Interviewer: The target is a Knr4/Smi1-like domain-containing protein: MEPAPLGESWQRVERWLEERGSARELAPAATPADIARAEEQLGTRLHPDHALLLLGHNGSGSFCLPPCYRILSTEEVVTDWRSKTKVWGDGSPPAYAPEWIPFASDGTGGVLHLDVSRPHERIHEHDKLGASHLSSHPMWASLPALLHCTADALETGRYLDGYRRPGDDSSFLLWEY

The starting design is an 84-residue minibinder: MTLYEDGARHVRELFREDGLTPDEVAELMVDARAAFRILFHANLGPPALTEEVDPDQLTRAQRRFVHNAATVVARHVLRQFRAR

Predicted starting complex, target first:
Amino acid sequence: MEPAPLGESWQRVERWLEERGSARELAPAATPADIARAEEQLGTRLHPDHALLLLGHNGSGSFCLPPCYRILSTEEVVTDWRSKTKVWGDGSPPAYAPEWIPFASDGTGGVLHLDVSRPHERIHEHDKLGASHLSSHPMWASLPALLHCTADALETGRYLDGYRRPGDDSSFLLWEY
Amino acid sequence: MTLYEDGARHVRELFREDGLTPDEVAELMVDARAAFRILFHANLGPPALTEEVDPDQLTRAQRRFVHNAATVVARHVLRQFRAR
């Protein structure tokens, strides 16, 4: 089944957060100027889906994609990318390829990224622990799939890839194993 | 107790909830502790490995970091275990 467009899934996430009094966690939309500035600083265009994600909200505050991936603002994307390419970008092949543009962070130095040179490839992960791989769950196939599955899990309360939506009493909006 | 030890406790609980036997939990905790030290050192520096904390008085930032780190470590170790 084809995932819903990002804008539709964003509205479902927004509605869920609003019902919990947490709508302010989602930052305002990135402007086209924010996108253009990030692309200039990265030296490449963002993946089209990544740009659409940011044009919905320029970062997610304390709200996380499951299990713990906070969506990065345009400025945070550039900062994280620069840090990773400085540390891991110099090899042949580099341990962190410059074409890997991060879109979400787990808060421990790990990120989800898209390869802008391979726009149809699924979402991948990079962290300090090495051979860590995302599951085969179809949510990882694209940003539309990821946000669609997230919205479904928030609305239904069913487990998504082993994690359940944040509880009603969760002040941290953290997914639960 | 240190923040590192609190994080290790969270990971152990995650392994038990995944249905692992006590022997399997013990085996995986060796790898989990090694992974957790990497993340704590990189993100918080050496004091996080030795300073005593009251787990009932953690800051919001500490609680979020411990939760996220435990999640990351547990996923990493379980994937390697299942790939064997």

How does it sit?

Designer: Every structure and binding outcome here is computed, and none is measured. The binder's fourth helix supplies most of the interface, lying across target loops from Phe172 to His133. Its second helix rests on target Thr108, Lys128 and Leu129, and its first meets target Tyr177.

Interviewer: Does the opening edit, Ala74Phe, tend to improve or spoil binding?

Designer: It improves predicted binding, so this becomes the current lead. Alanine at this fourth-helix position has no lasting contact, whereas phenylalanine reaches target Tyr177, and pairing the aromatic rings probably buries more surface. Next door, binder Arg75 trades its salt bridge with target Glu125 for packing against target Pro67.

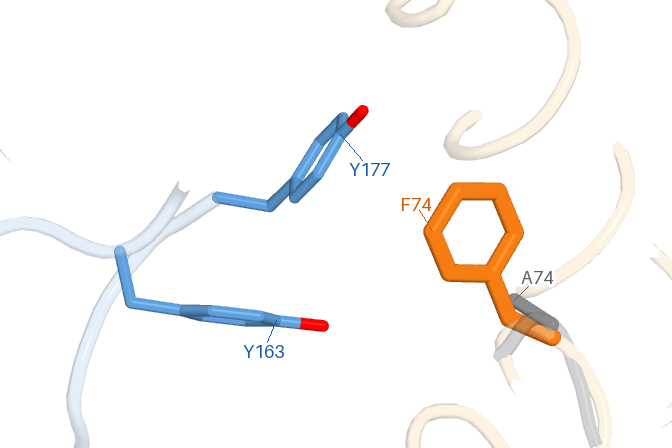
Ala74Phe beside target Tyr163 and Tyr177, with the old side chain gray, the new one orange and target residues blue. Each close-up shows one of several predicted models, with close polar atoms joined by dashes; the text goes by what most predictions agree on, which may be fewer bonds.

Interviewer: Would Arg63Phe/Thr71Met strengthen the grip?

Designer: No, the modelled grip is far weaker, and the lead stands. In the fourth helix, Arg63 lies against target Phe172, and Thr71 against target Pro67 and Cys68. Neither replacement holds a contact, and the binder shifts, also separating its Leu39 from target Thr108 and its Arg75 from Pro67. Methionine may be too long for threonine's niche, but either edit could be responsible.

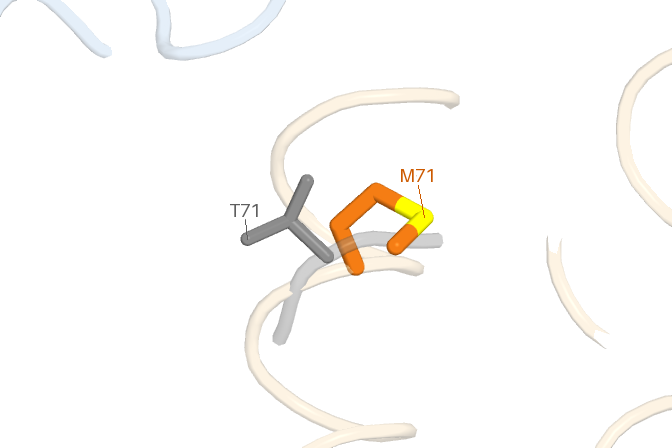
Thr71Met, with the old binder laid onto the new pose and no target residue near enough to draw.

Interviewer: Does Ala35Gly/Ala42Asp make this a weaker binder?

Designer: Not weaker, just equivalent in the prediction, so neither edit is kept. Both sit in the second helix. Glycine gives up most of alanine's contact with target Leu129, while aspartate stays against target Lys128 and adds a salt bridge to it. The effects might cancel, or both might be small.

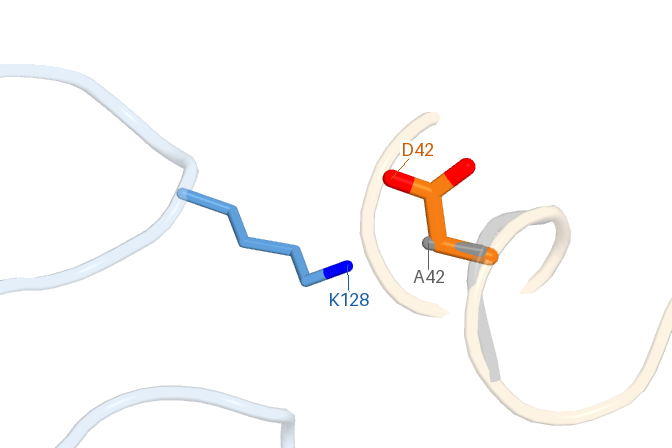
Ala42Asp beside target Lys128.

Interviewer: Does Ala35Gly alone help or harm binding?

Designer: It seems to do neither in the model, and the lead is unchanged. Without its methyl group, the residue only grazes target Leu129, which suggests that this small contact contributes little.

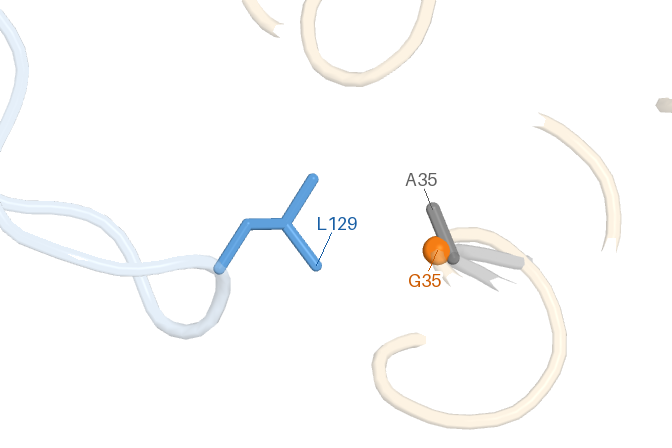
Ala35Gly beside target Leu129.

Interviewer: Would Val73Tyr/Arg75Thr tighten the hold?

Designer: No, the predicted hold is much weaker, and the pair is dropped. In the fourth helix, Val73 only brushes target Leu129, while Arg75 lies along target Pro67 and His133. The edited binder sits differently, with tyrosine on target Thr108 and threonine on target Tyr177. Added bulk at one position or lost reach at the other could explain it.

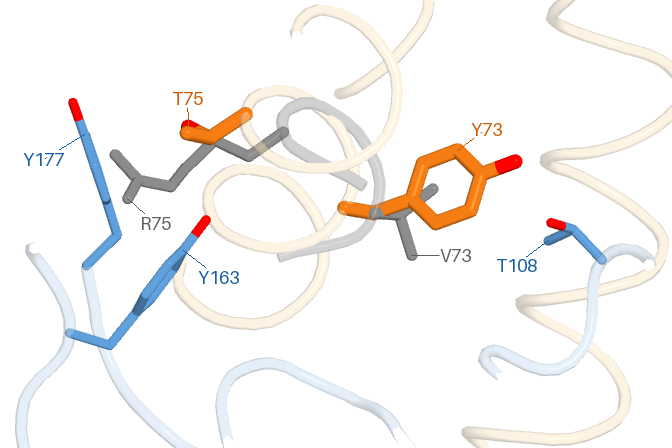
Val73Tyr/Arg75Thr with target Thr108, Tyr163 and Tyr177, the old binder laid onto the new pose.

Interviewer: Is the binder weaker with only Ala42Asp?

Designer: No, its computed binding is about equal, so the lead stays. Alanine's packing against target Lys128 gives way to a salt bridge. The charges suit each other, but the cost of drawing them out of water may offset the attraction.

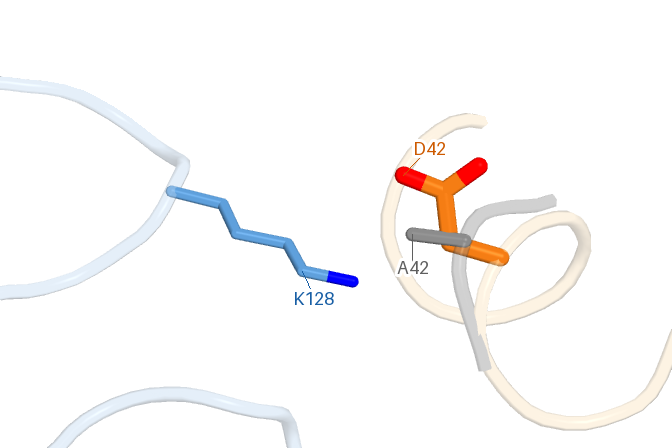
Ala42Asp with target Lys128.

Interviewer: Does Arg75Gln tend to improve binding or spoil it?

Designer: Neither, by the prediction, and it is not carried forward. Arginine's packing against target Pro67 and His133 becomes glancing contact with target Pro67, Tyr69 and Tyr163, and binder Leu39 leaves target Thr108. A positive charge here appears dispensable, at least with a long, polar replacement.

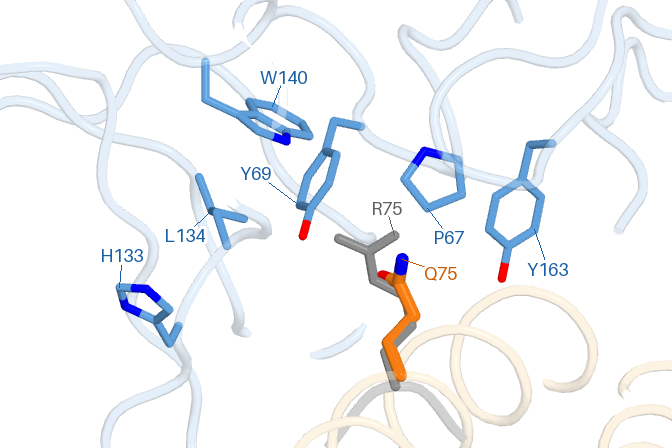
Arg75Gln among target Pro67, Tyr69, His133, Leu134, Trp140 and Tyr163.

Interviewer: Would Ala42Glu give a firmer grip?

Designer: No, expected binding stays roughly where it is, as does the lead. Glutamate also replaces alanine's packing with a salt bridge to target Lys128, and binder Asn68 gains packing against target Asp106. With either length of acid, that bridge alone brings no clear benefit.

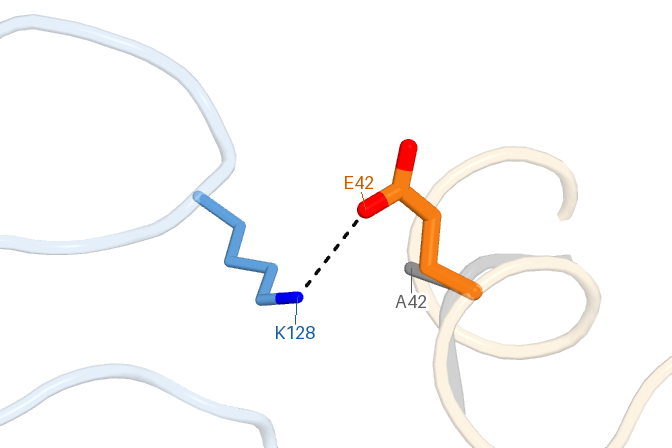
Ala42Glu beside target Lys128.

Interviewer: Might Leu14Val make it a weaker binder?

Designer: Yes, far weaker in the model, so leucine stays. From the first helix, Leu14 reaches target Tyr177. The shorter valine merely skims target Gly107, with the binder in another orientation. Leucine's reach may help hold the original arrangement.

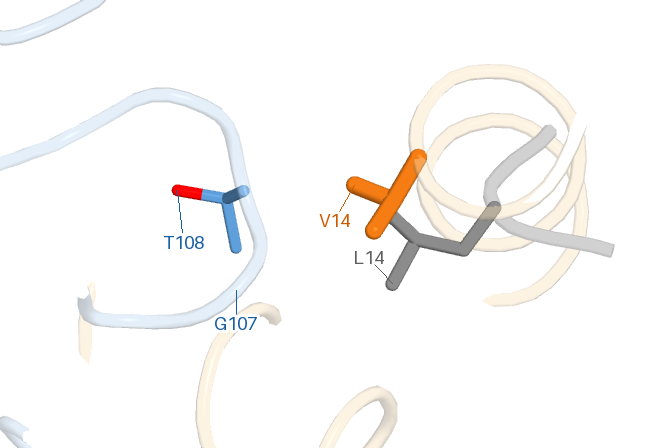
Leu14Val with target Gly107 and Thr108, the old binder laid onto the new pose.

Interviewer: Is Phe36Leu likely to improve or spoil binding?

Designer: It improves computed binding, and joins Ala74Phe in the current lead. Neither side chain at this second-helix position keeps contact with the target, so direct contacts don't explain the gain. Binder Leu39 does gain packing against target Lys128, perhaps because the helix settles differently around a smaller residue.

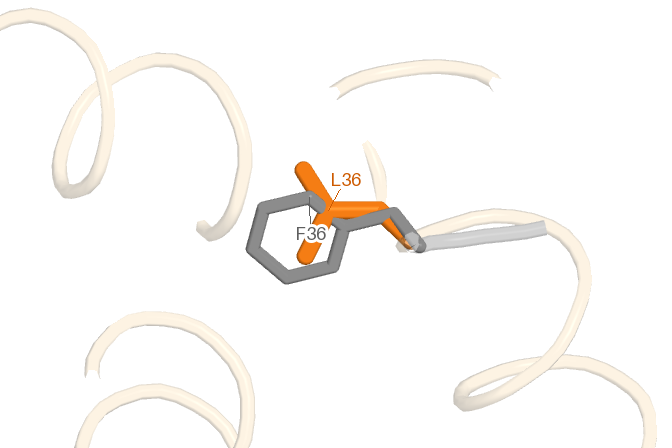
Phe36Leu, with no target residue near enough to draw.

Interviewer: Would Leu14Val strengthen the grip of this new lead?

Designer: No, predicted binding stays about level, and leucine is retained. Valine again loses target Tyr177, this time with no stable contact in its place, and the binder again sits differently. The cost of an edit evidently can depend on the surrounding sequence, though the contacts don't show why.

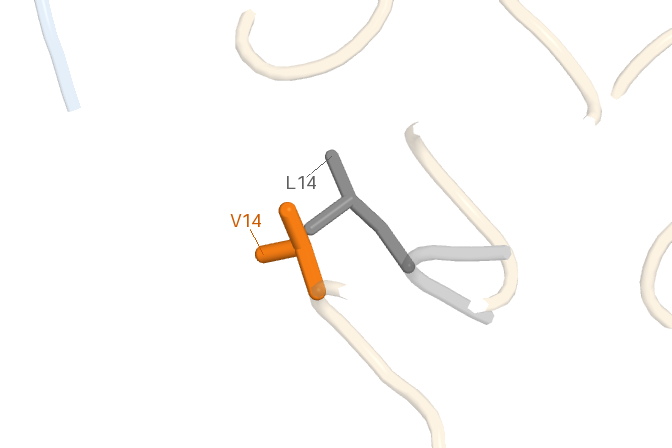
Leu14Val, with the old binder laid onto the new pose and no target residue close enough to show.

Interviewer: Does Arg75Ile leave the binder weaker?

Designer: Yes, it is predicted to be far weaker, and is set aside. In the current lead, Arg75 rests against target Pro67 and His133 and hydrogen-bonds to target Tyr69. Isoleucine instead meets target Tyr177 in a changed pose. Since glutamine is tolerated in the earlier lead, and the round containing threonine also fares badly, this site may prefer long, flexible, polar side chains to ones that branch near the backbone.

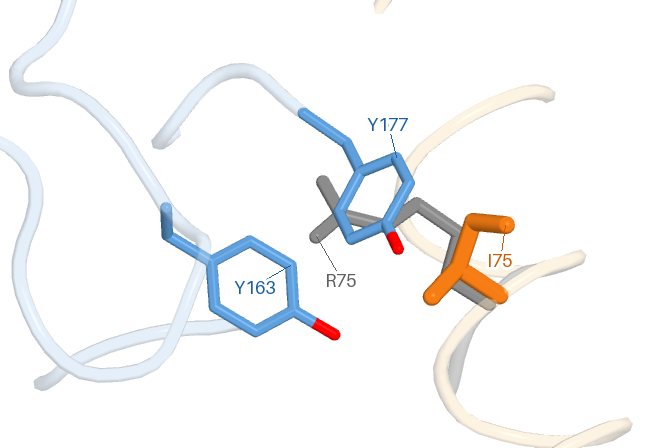
Arg75Ile with target Tyr163 and Tyr177, the old binder laid onto the new pose.

Interviewer: Does Pro47Ser tend to help binding or hurt it?

Designer: It seems to do neither in the model, so proline remains. Neither residue engages the target from this third-helix position, which plausibly explains the indifference.

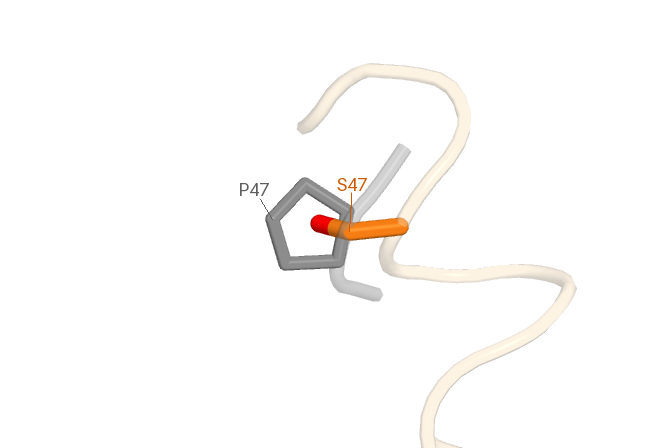
Pro47Ser, with no target residue near enough to draw.

Interviewer: Would Glu17Ala/Ala42Asp strengthen the hold?

Designer: Yes, it strengthens predicted binding, and both edits enter the current lead. In the first helix, Glu17 hardly meets target Tyr177, whereas alanine settles against the ring. Asp42 keeps the packing against target Lys128 and adds a salt bridge, and binder Arg79 gains one with target Glu125. A small nonpolar group may suit the tyrosine better than a charge does. Ala42Asp alone is neutral in an earlier lead, which points toward Glu17Ala, but no round isolates that edit, and the two may work together.

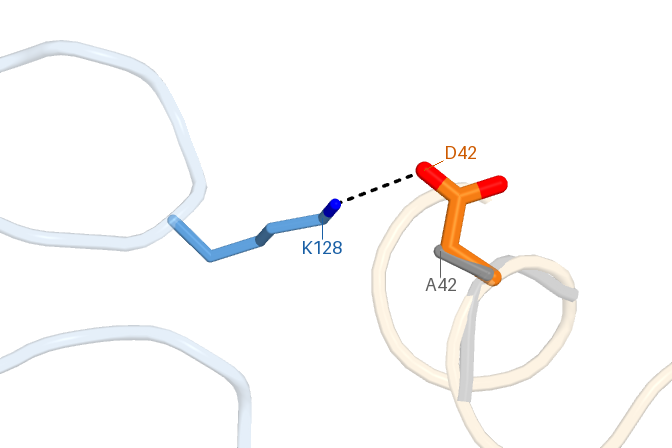
Ala42Asp next to target Lys128.

Interviewer: Does Asn68Asp/Phe74Ile make a weaker binder?

Designer: Yes, weaker in the prediction, so the lead holds. In the fourth helix, Asn68 touches target Cys68 and hydrogen-bonds to the backbone of target Asp106. Aspartate lies against target Asp106 and Gly107 without that bond. Isoleucine preserves phenylalanine's contact with target Tyr177 but has no ring, and binder Arg79 loses its hydrogen bond to target His133. Putting one acid beside another may hurt, as may losing the aromatic pairing, and this round cannot separate them.

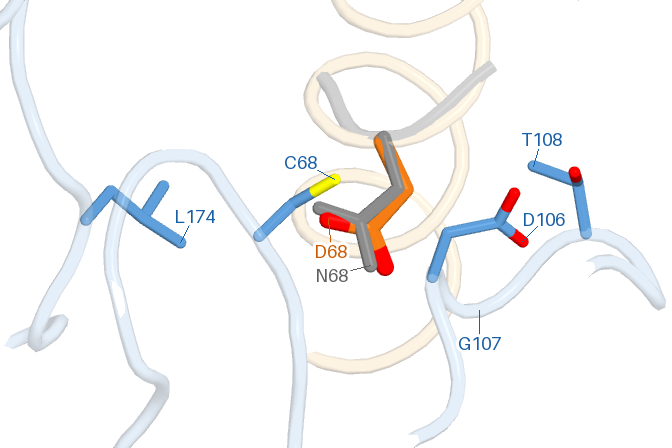
Asn68Asp among target Cys68, Asp106, Gly107, Thr108 and Leu174.

Interviewer: Which design comes out best overall?

Designer: The one carrying Glu17Ala/Phe36Leu/Ala42Asp/Ala74Phe. It is predicted to bind far better than the start, with a confidently modelled interface. Its sequence is: MTLYEDGARHVRELFRADGLTPDEVAELMVDARAALRILFHDNLGPPALTEEVDPDQLTRAQRRFVHNAATVVFRHVLRQFRAR

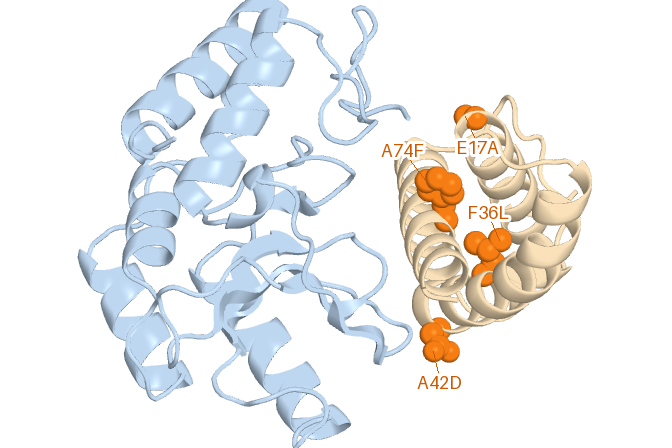
The whole final complex, with the target pale blue, the binder pale orange and side chains that differ from the start as orange spheres.

Interviewer: What does this target want from a binder?

Designer: The predictions favor nonpolar packing around target Tyr177, supplied by binder Leu14, a small Ala17 and an aromatic Phe74, with a hydrogen bond from binder Asp18. They also favor keeping the fourth helix's fit to the target's loops: Arg63 against target Phe172, a neutral Asn68 bonded to the backbone of target Asp106, and a compact Thr71 against target Pro67 and Cys68, though those three change only in paired edits. Long, polar side chains suit binder positions 75 and 79, where arginines pair with target Glu125.

On the second helix, hydrophobic Ile38 and Leu39 cover target Leu129, and leucine is preferred to phenylalanine at binder position 36. Binder positions 35, 42 and 47 tolerate the replacements tried. The predictions argue against isoleucine, and possibly threonine, at binder position 75, against shortening Leu14, which changes the pose in both backgrounds, and against counting on an added salt bridge alone to strengthen binding.